# Nanobody substitutions against a Mytilus fatty acid-binding protein

The target is fatty acid-binding protein 1, liver-like isoform X2, from Mytilus.

Target sequence: MSNFLGKWKGDGSSFVNFEAFAKASGLPDEVYEKLKQGTYSLEFSRNGDTWSYEVVSSILPTKTYTFQPGIEVSTTDLFGKASKFIAVFDSDSKMTLQEQAEMMDWQNITVTREIKEDVMLMDVELENGVKMSQEFTRC

Starting nanobody (VHH), numbered sequentially along the chain: ELQLVESGGGLVQAGGSLTVSCAASGSIIINYTLGWSRQAPGKERELVAEISSRGTTKYADTVKGRFTISRDNAKNTLYLQMNSLKPEDTAMYYCAALYSLSALPLEIEYWGQGTQVTVSG

Here is the predicted structure of the unmutated complex.
């Protein structure tokens, strides 16, 4: 059974290399400052082959994604800009998500989540290799 | 916090031209995607034009060839040049700024209060 299922919490105190990542991704200064002060809750759930991933934040609206492993998901933003991702579970404790978005000039962005006991490490890596990380704790 | 204030609206005759502006304050606009939306009485808000942080533009089919969006990052200002105006262009025009990075995930939007454009005749 997947170790991802359930609720996870984190905040800006566990960010690693966030300043360099923000510069490389074009994150606006006020968004960068807000994220450092934010708290985050993640919840993975499953119904058959369909997974749901809900993100609750102290600074951003709640967002829910649904996906089937290995199957591309397409979304659009407020301005109609396209985004797509494919998520796969490498194991019960590791998943990899590949995203391309029009906002980011279609560069490939890789998100890796790996669980060790009650801690999930998330890495976000831009195509040019600049990477940030964040930790979440099971709750 | 980024704040957006539109100006330059007014009354114009059909076939005329008008430029509306959006002045930003509280933050710089360089990394945002910027856009103009409009809302006519009794209608839903529709996207008119957008310009990315890198200068790539998109337009609604109803305004292509008549409207030009531009940004001046040094002046922290967004513009919409409207030519060959039609009565159907009458609306409240809103500027907006968007940043998103869905891998985090992150989606941030700001809106102005709007400026009225009225096309007569």
């Amino acid at each position: 059974m997947s170790n991802f299922l359930g609720k996870w919490k984190g905040d800006g105190s566990s960010f690693v290399n966030f300043e360099a990542f923000a510069k490389a991704s074009g994150l606006p200064d006020e968004v960068y400052e807000k994220l450092k002060q934010g708290t985050y809750s993640l919840e993975f759930s499953r119904n058959g082959d369909t997974w749901s991933y809900e993100v609750v934040s102290s600074i951003l609206p709640t967002k829910t994604y649904t996906f089937q492993p290995g199957i591309e998901v397409s979304t659009t933003d407020l301005f109609g800009k396209a985004s797509k991702f494919i998520a796969v579970f490498d194991s019960d404790s590791k998943m990899t998500l590949q995203e391309q978005a029009e906002m980011m000039d279609w560069q490939n962005i890789t998100v890796t989540r790996e669980i060790k006991e009650d801690v999930m490490l998330m890495d976000v890596e831009l195509e040019n290799g600049v990477k940030m990380s964040q930790e979440f704790t099971r709750c | 916090e980024l704040q957006l204030v539109e100006s330059g609206g007014g009354l114009v005759q059909a076939g005329g031209s008008l430029t509306v502006s959006c002045a930003a304050s509280g933050s710089i606009i360089i990394n945002y995607t910027l856009g103009w939306s409009r809302q006519a009485p009794g209608k839903e808000r529709e996207l008119v034009a957008e310009i990315s942080s890198r200068g790539t533009t998109k337009y609604a089919d109803t305004v292509k060839g008549r409207f030009t969006i531009s940004r001046d990052n040094a002046k922290n200002t967004l513009y919409l040049q409207m030519n060959s105006l039609k009565p159907e262009d009458t609306a409240m025009y809103y500027c907006a700024a968007l940043y998103s990075l869905s891998a985090l995930p992150l989606e941030i939007e700001y809106w102005g209060q709007g400026t009225q454009v009225t096309v007569s005749g």

All structures and effects on binding described here are predicted by computation, and none has been measured.

## Trial 1: L106V

L106V, in CDR3, is predicted to boost binding. Leucine lies against the target's helical residues V31 and L35 and its loop residue L60, whereas valine keeps only the helix contacts. Since the gain comes with less contact, a compact side chain may simply fit this hydrophobic site more comfortably. The variant becomes the incumbent, the best design so far and the basis for further substitutions.

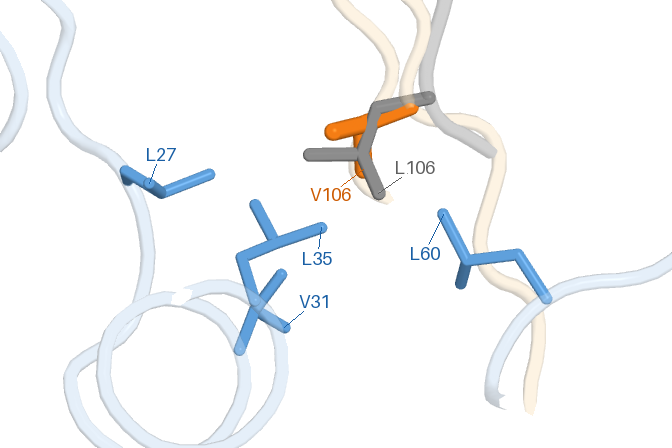
L106V, with the old side chain in gray, the new one in orange and target residues L27, V31, L35 and L60 in blue. The close-ups each come from a single predicted structure, whose polar contacts are dashed; the discussion ignores those that don't recur across predictions.

## Trial 2: V106F

V106F scores far below the incumbent. Valine rests on target V31 and L35, but with phenylalanine the complex cannot be modelled reliably. The ring is probably too bulky for the site, despite being hydrophobic, and valine stays.

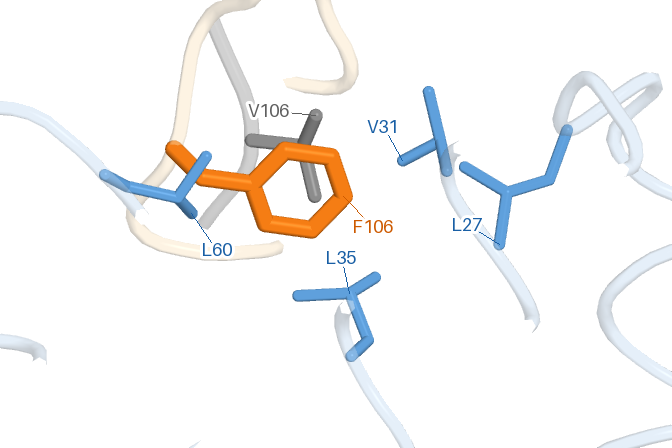
V106F beside target L27, V31, L35 and L60.

## Trial 3: N31G/Y32F/T56R

The predicted effect of N31G/Y32F/T56R is positive. In CDR1, glycine gives up most of the asparagine's contact with target G26 and P28. Phenylalanine, lacking the tyrosine hydroxyl, loses a hydrogen bond to target E30 but stays on P28 and adds V31. In CDR2, arginine forms a salt bridge with target D105, where threonine has no stable partner.

The new charge pair and nonpolar contact plausibly outweigh the losses, which include hydrogen bonds from binder S27 and Y99, although no substitution can be credited individually. All three are carried forward.

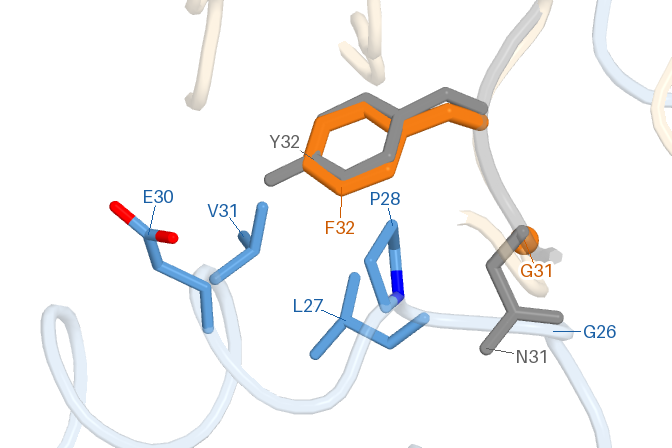
Y32F and N31G with target G26, L27, P28, E30 and V31.

## Trial 4: V106I

V106I underperforms in silico and is dropped. In the incumbent, valine touches target V31 and L60, and isoleucine reaches L35 as well. As with leucine, broader contact brings no advantage, which suggests that even one extra carbon crowds this position.

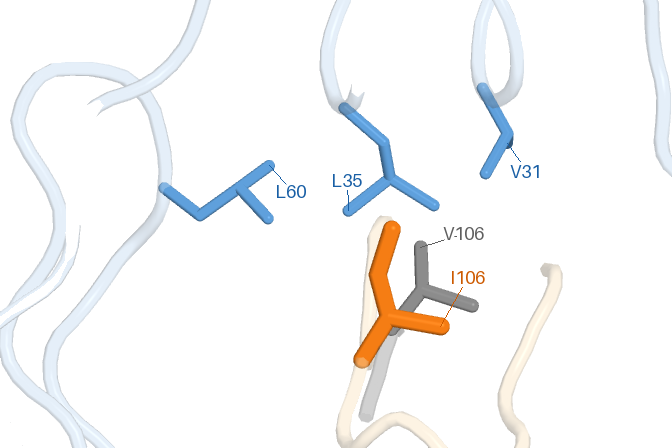
V106I among target V31, L35 and L60.

## Trial 5: S102Y/L104K

The CDR3 pair S102Y/L104K is expected to hurt severely. Binder S102 lies against target Y65 and hydrogen-bonds to E99, while binder L104 meets target F21 and M132. The variant yields no dependable structure for comparison. Placing a charged lysine among nonpolar residues is a likely cost, though the tyrosine may also contribute, and neither is kept.

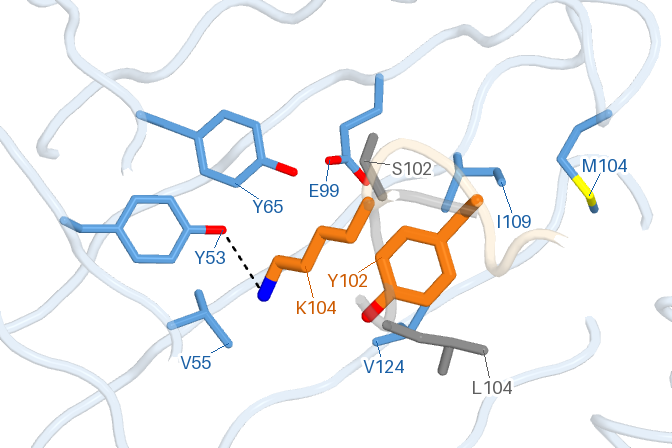
S102Y and L104K with target Y53, V55, Y65, E99, M104, I109 and V124.

## Trial 6: S102W/V106I

S102W/V106I scores about level with the incumbent, which stands. Tryptophan loses the serine's side-chain hydrogen bond to target E99 but retains the backbone one, and spreads over target Y53, Y65, F67, F85 and L97. Isoleucine again adds target L35. Elsewhere, the salt bridge from binder E50 to target K81 disappears, as do the contacts of binder T33 with target F79 and K81.

Because V106I alone is unfavorable, tryptophan may be compensating for it. Position 102 can apparently accommodate a large ring.

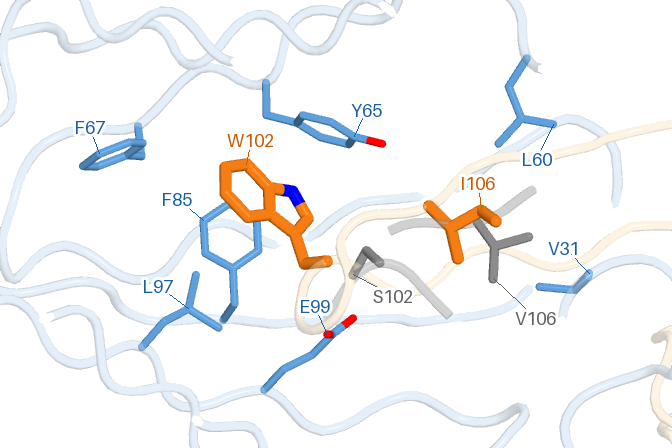
S102W and V106I with target V31, L60, Y65, F67, F85, L97 and E99.

## Trial 7: S102D/L104Q

S102D/L104Q is predicted to diminish binding sharply and is rejected. The binder's placement becomes uncertain, so any explanation rests on the old contacts. Aspartate would bring a negative charge to target E99, the serine's hydrogen-bond partner, and glutamine would present a polar amide to target F21 and M132. Either mismatch could be responsible.

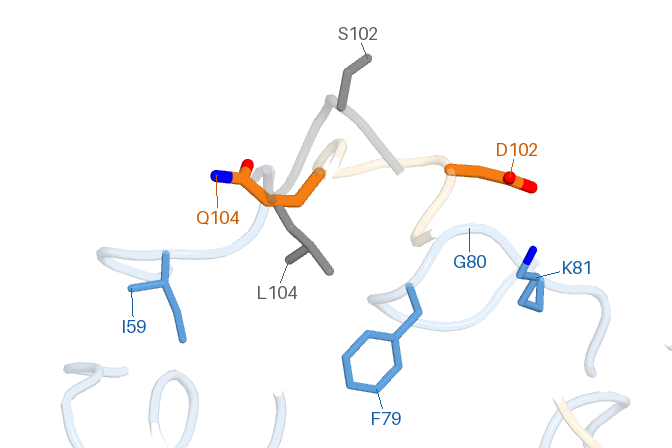
L104Q and S102D, with the old binder overlaid on the new pose, near target I59, F79, G80 and K81.

## Trial 8: S102F/I108F

With S102F/I108F, the predicted effect is strongly negative, and the incumbent is retained. The pair removes the hydroxyl that bonds to target E99 and enlarges the CDR3 residue lying along target K34. No trustworthy arrangement emerges to show which matters. Given that tryptophan is tolerated at 102, size at that position is an insufficient explanation.

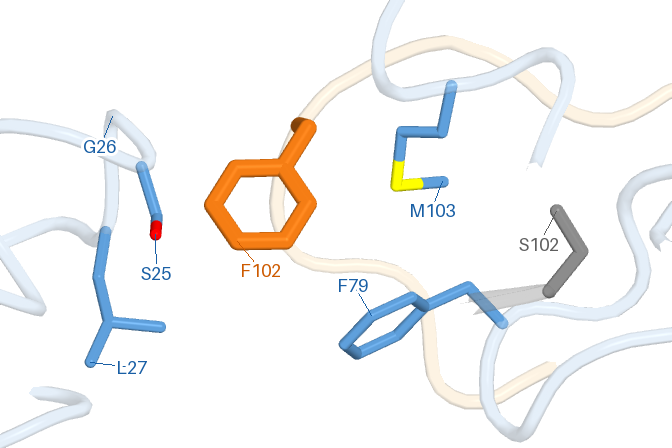
S102F, with the old binder superimposed on the new pose, near target S25, G26, L27, F79 and M103.

## Trial 9: E109G

E109G leaves predicted binding essentially unchanged and is not adopted here. The CDR3 glutamate leans on target L78, which glycine only grazes. Binder E107, however, gains contact with target D77 and a hydrogen bond to the L78 backbone, amid other small shifts. The glutamate, which forms no salt bridge with the target, appears dispensable.

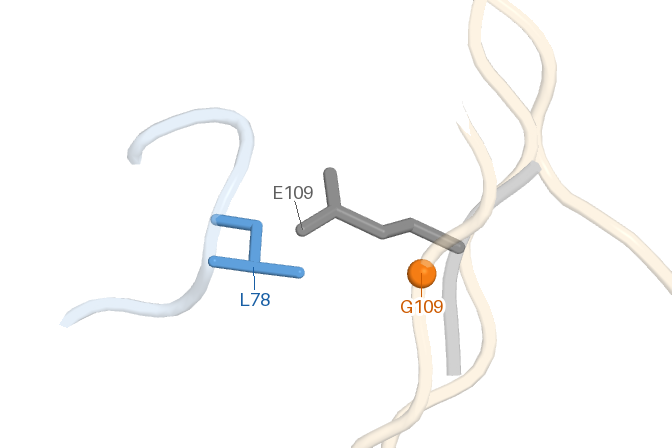
E109G next to target L78.

## Trial 10: L98G

L98G, also in CDR3, is expected neither to help nor to hurt, so leucine stays. Leucine contacts target D77, F79 and M103, while glycine merely brushes F79 and M103. The contacts do not explain why removing so much side chain costs so little.

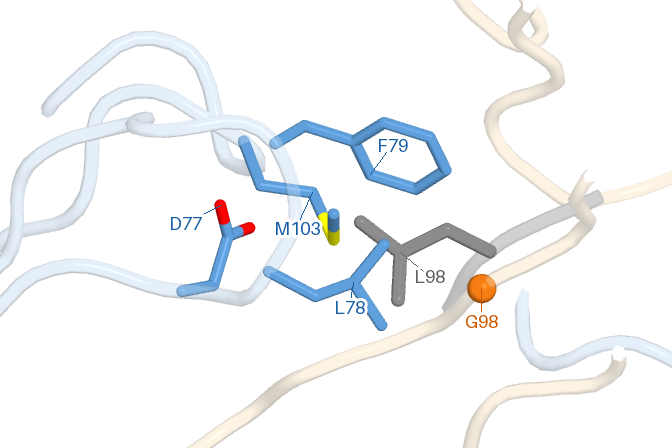
L98G with target D77, L78, F79 and M103.

## Trial 11: S27P/F32M/E107D

S27P/F32M/E107D underperforms badly in silico and is discarded. In CDR1, proline loses the serine's contact with target E30, and methionine holds target P28 but lets go of V31. Binder Y99 also leaves V31, and binder I28 shifts from target D29 to P28 and E30. In CDR3, the shorter aspartate preserves the salt bridge with target K63. Disturbed packing at the start of the target helix is thus a plausible cause, although the substitutions are not tested separately.

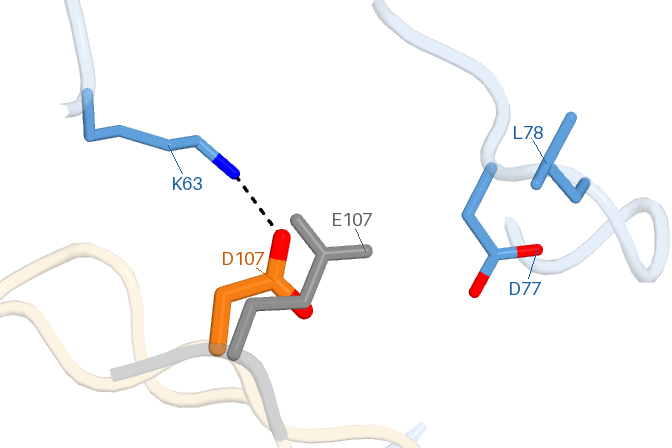
E107D with target K63, D77 and L78.

## Trial 12: I28T/L104I/V106I

I28T/L104I/V106I scores far below the incumbent and is set aside. Threonine preserves the CDR1 contact with target D29. Binder I104 keeps target F21 but exchanges M132 for V124, and binder I106 touches target L35 in place of V31 and L60. V106I is already unfavorable alone. The larger loss here suggests an added cost from the altered branching at 104, the polarity at 28, or both.

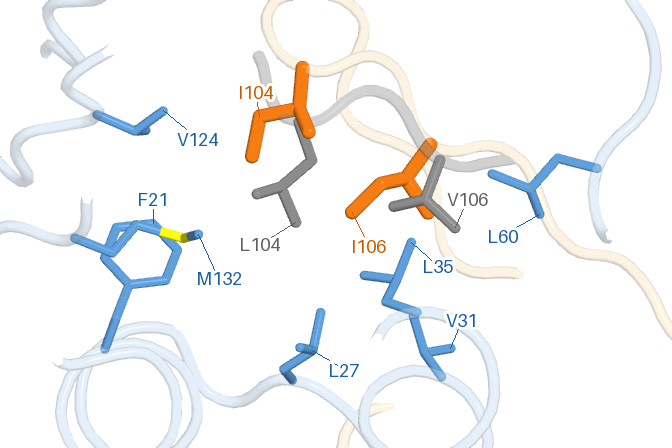
L104I and V106I with target F21, L27, V31, L35, L60, V124 and M132.

## Trial 13: L101Y/L104F

L101Y/L104F is predicted to diminish binding greatly, and both CDR3 leucines remain. Binder L101 sits against target M104, and binder L104 against target F21 and M132. The new contacts cannot be assigned with confidence. Introducing both rings may overfill this nonpolar region, or the tyrosine hydroxyl may be buried without a partner.

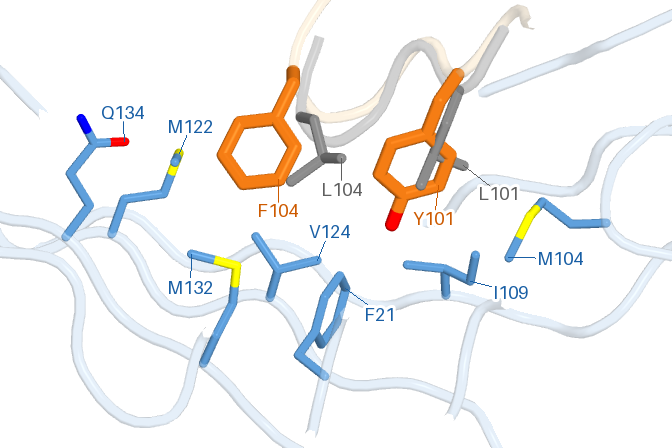
L104F and L101Y with target F21, M104, I109, M122, V124, M132 and Q134.

## Trial 14: T33L/Y99N/L101D

A large negative effect is predicted for T33L/Y99N/L101D, which is not carried forward. In the incumbent, T33 of CDR1 meets target F79 and K81, Y99 of CDR3 covers target L27, P28, V31 and M103, and L101 touches target M104. The variant has no well-defined binding mode. Asparagine and aspartate would be poor partners for these hydrophobic surfaces, though a cost from T33L cannot be excluded.

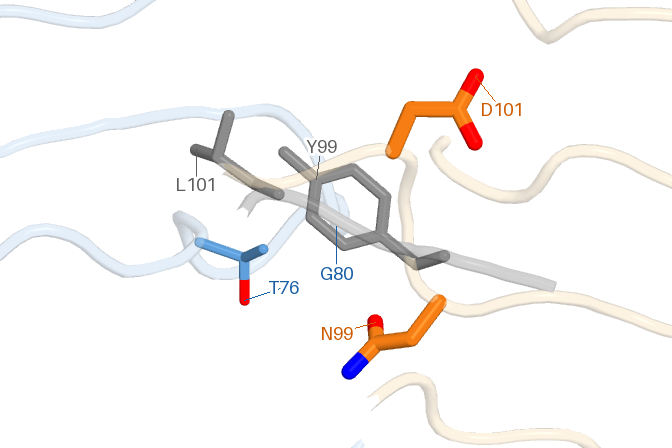
Y99N and L101D, with the old binder overlaid on the new pose, near target T76 and G80.

## Trial 15: L101F/E109G

L101F/E109G outperforms the incumbent in silico. Where leucine reaches only target M104, phenylalanine also engages target F21, I109 and L126. Glycine again scarcely meets target L78, and binder S102 loses its backbone hydrogen bond to target E99. Since E109G alone is neutral, the gain most likely comes from the phenyl ring filling hydrophobic space that leucine leaves open. Both substitutions enter the incumbent.

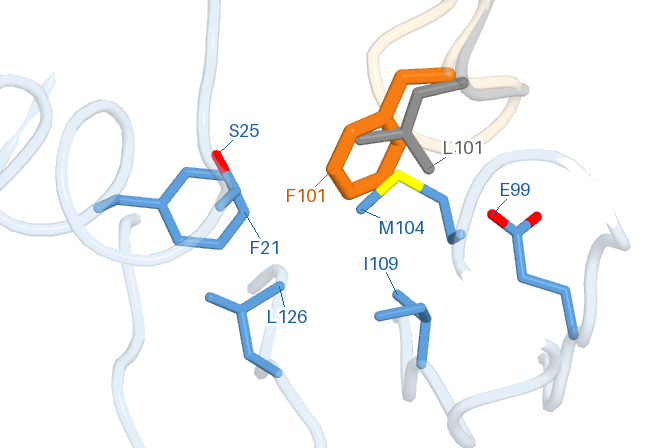
L101F with target F21, S25, E99, M104, I109 and L126.

## Trial 16: F32I/L98I/S102M

F32I/L98I/S102M is expected to hurt substantially and is rejected. It removes the ring lying on target P28 and V31, reshapes the side chain against target L78 and F79, and eliminates the hydroxyl bonded to target E99. The resulting model is too uncertain to show new contacts or to apportion the loss.

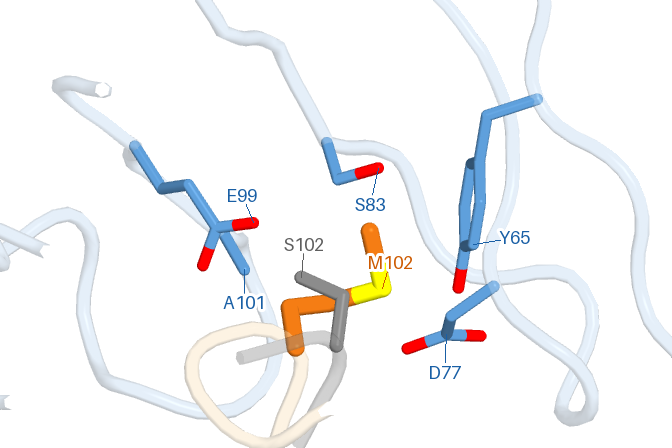
S102M with target Y65, D77, S83, E99 and A101.

## Trial 17: V106W

V106W scores far below the incumbent, so valine is kept. Valine touches target V31, whereas the tryptophan variant finds no convincing fit. The result parallels V106F and supports the inference that space beside the target helix is limited.

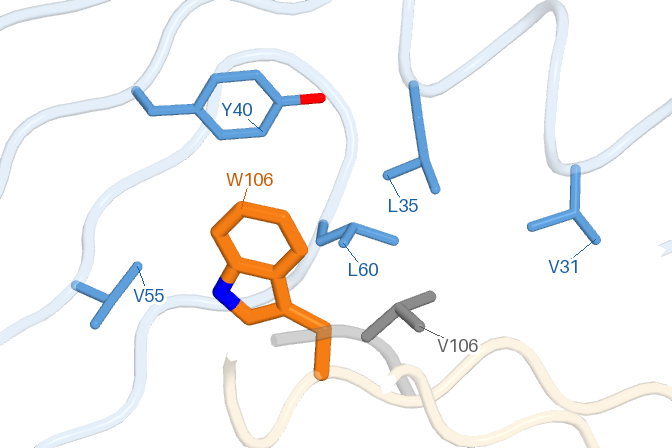
V106W with target V31, L35, Y40, V55 and L60.

## Trial 18: L98R/S102G

For L98R/S102G, the predicted effect is strongly negative, and the incumbent stands. Arginine keeps target F79 but loses L78, while glycine forfeits the hydrogen bond to target E99 and only skims E99 and A101. Binder L104 also parts from target M132. A charge beside a nonpolar loop and a less firmly anchored CDR3 are both plausible causes.

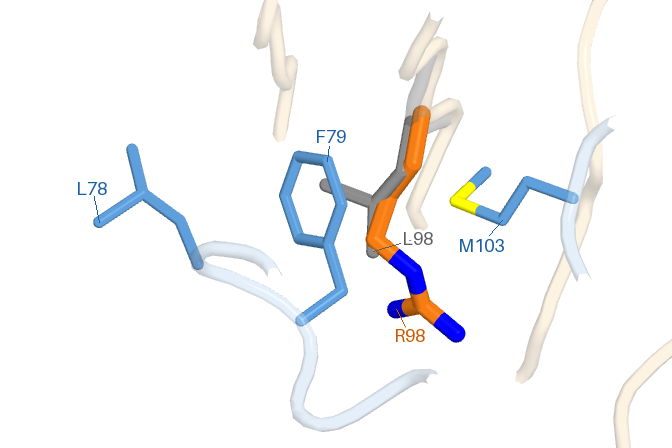
L98R with target L78, F79 and M103.

## The final design: N31G/Y32F/T56R/L101F/V106 in place of L106/E109G

The best design overall is that of trial 15, which combines L106V, N31G/Y32F/T56R and L101F/E109G. It scores far above the starting nanobody, and its interface is predicted with moderate confidence.

Final sequence: ELQLVESGGGLVQAGGSLTVSCAASGSIIIGFTLGWSRQAPGKERELVAEISSRGRTKYADTVKGRFTISRDNAKNTLYLQMNSLKPEDTAMYYCAALYSFSALPVEIGYWGQGTQVTVSG

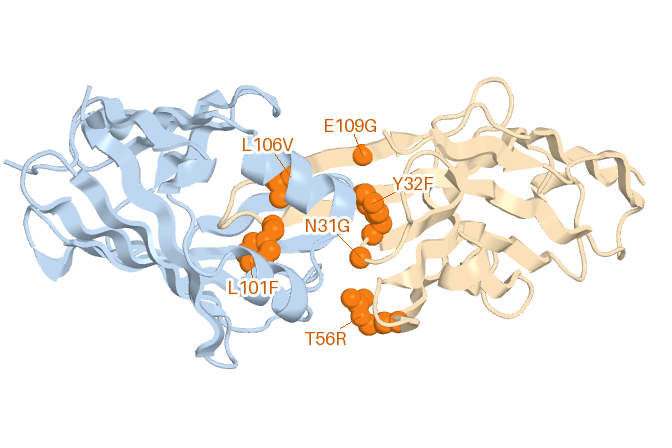
The whole final complex, with the target in pale blue, the binder in pale orange and side chains that differ from the start as orange spheres.

## What the predictions favor

The predictions chiefly favor a hydrophobic CDR3 with side chains sized to each site. Binder position 101 does best with phenylalanine, against target F21, M104, I109 and L126. Position 106, beside target V31, favors valine over leucine and isoleucine, and strongly disfavors phenylalanine and tryptophan. Leucine is the safest choice at 104, against target M132, although every alternative is tested alongside other substitutions. At 102, serine supplies a hydrogen bond to target E99, and tryptophan is the only replacement tried that appears without a large loss.

Around this core, the favored design lays aromatic binder residues F32 and Y99 over target P28 and V31. It also matches charges, pairing binder R54 and R56 with target D105, binder E50 with target K81, binder K58 with target E102, and binder E107 with target K63. Binder positions 98 and 109 seem to contribute less, since each tolerates glycine on its own.

The combinations to avoid are those that put charged or polar groups at the hydrophobic positions or remove the aromatic rings at 32 or 99. Added contact is an unreliable guide by itself: a larger side chain is expected to help only where the target has both room and suitable chemistry for it.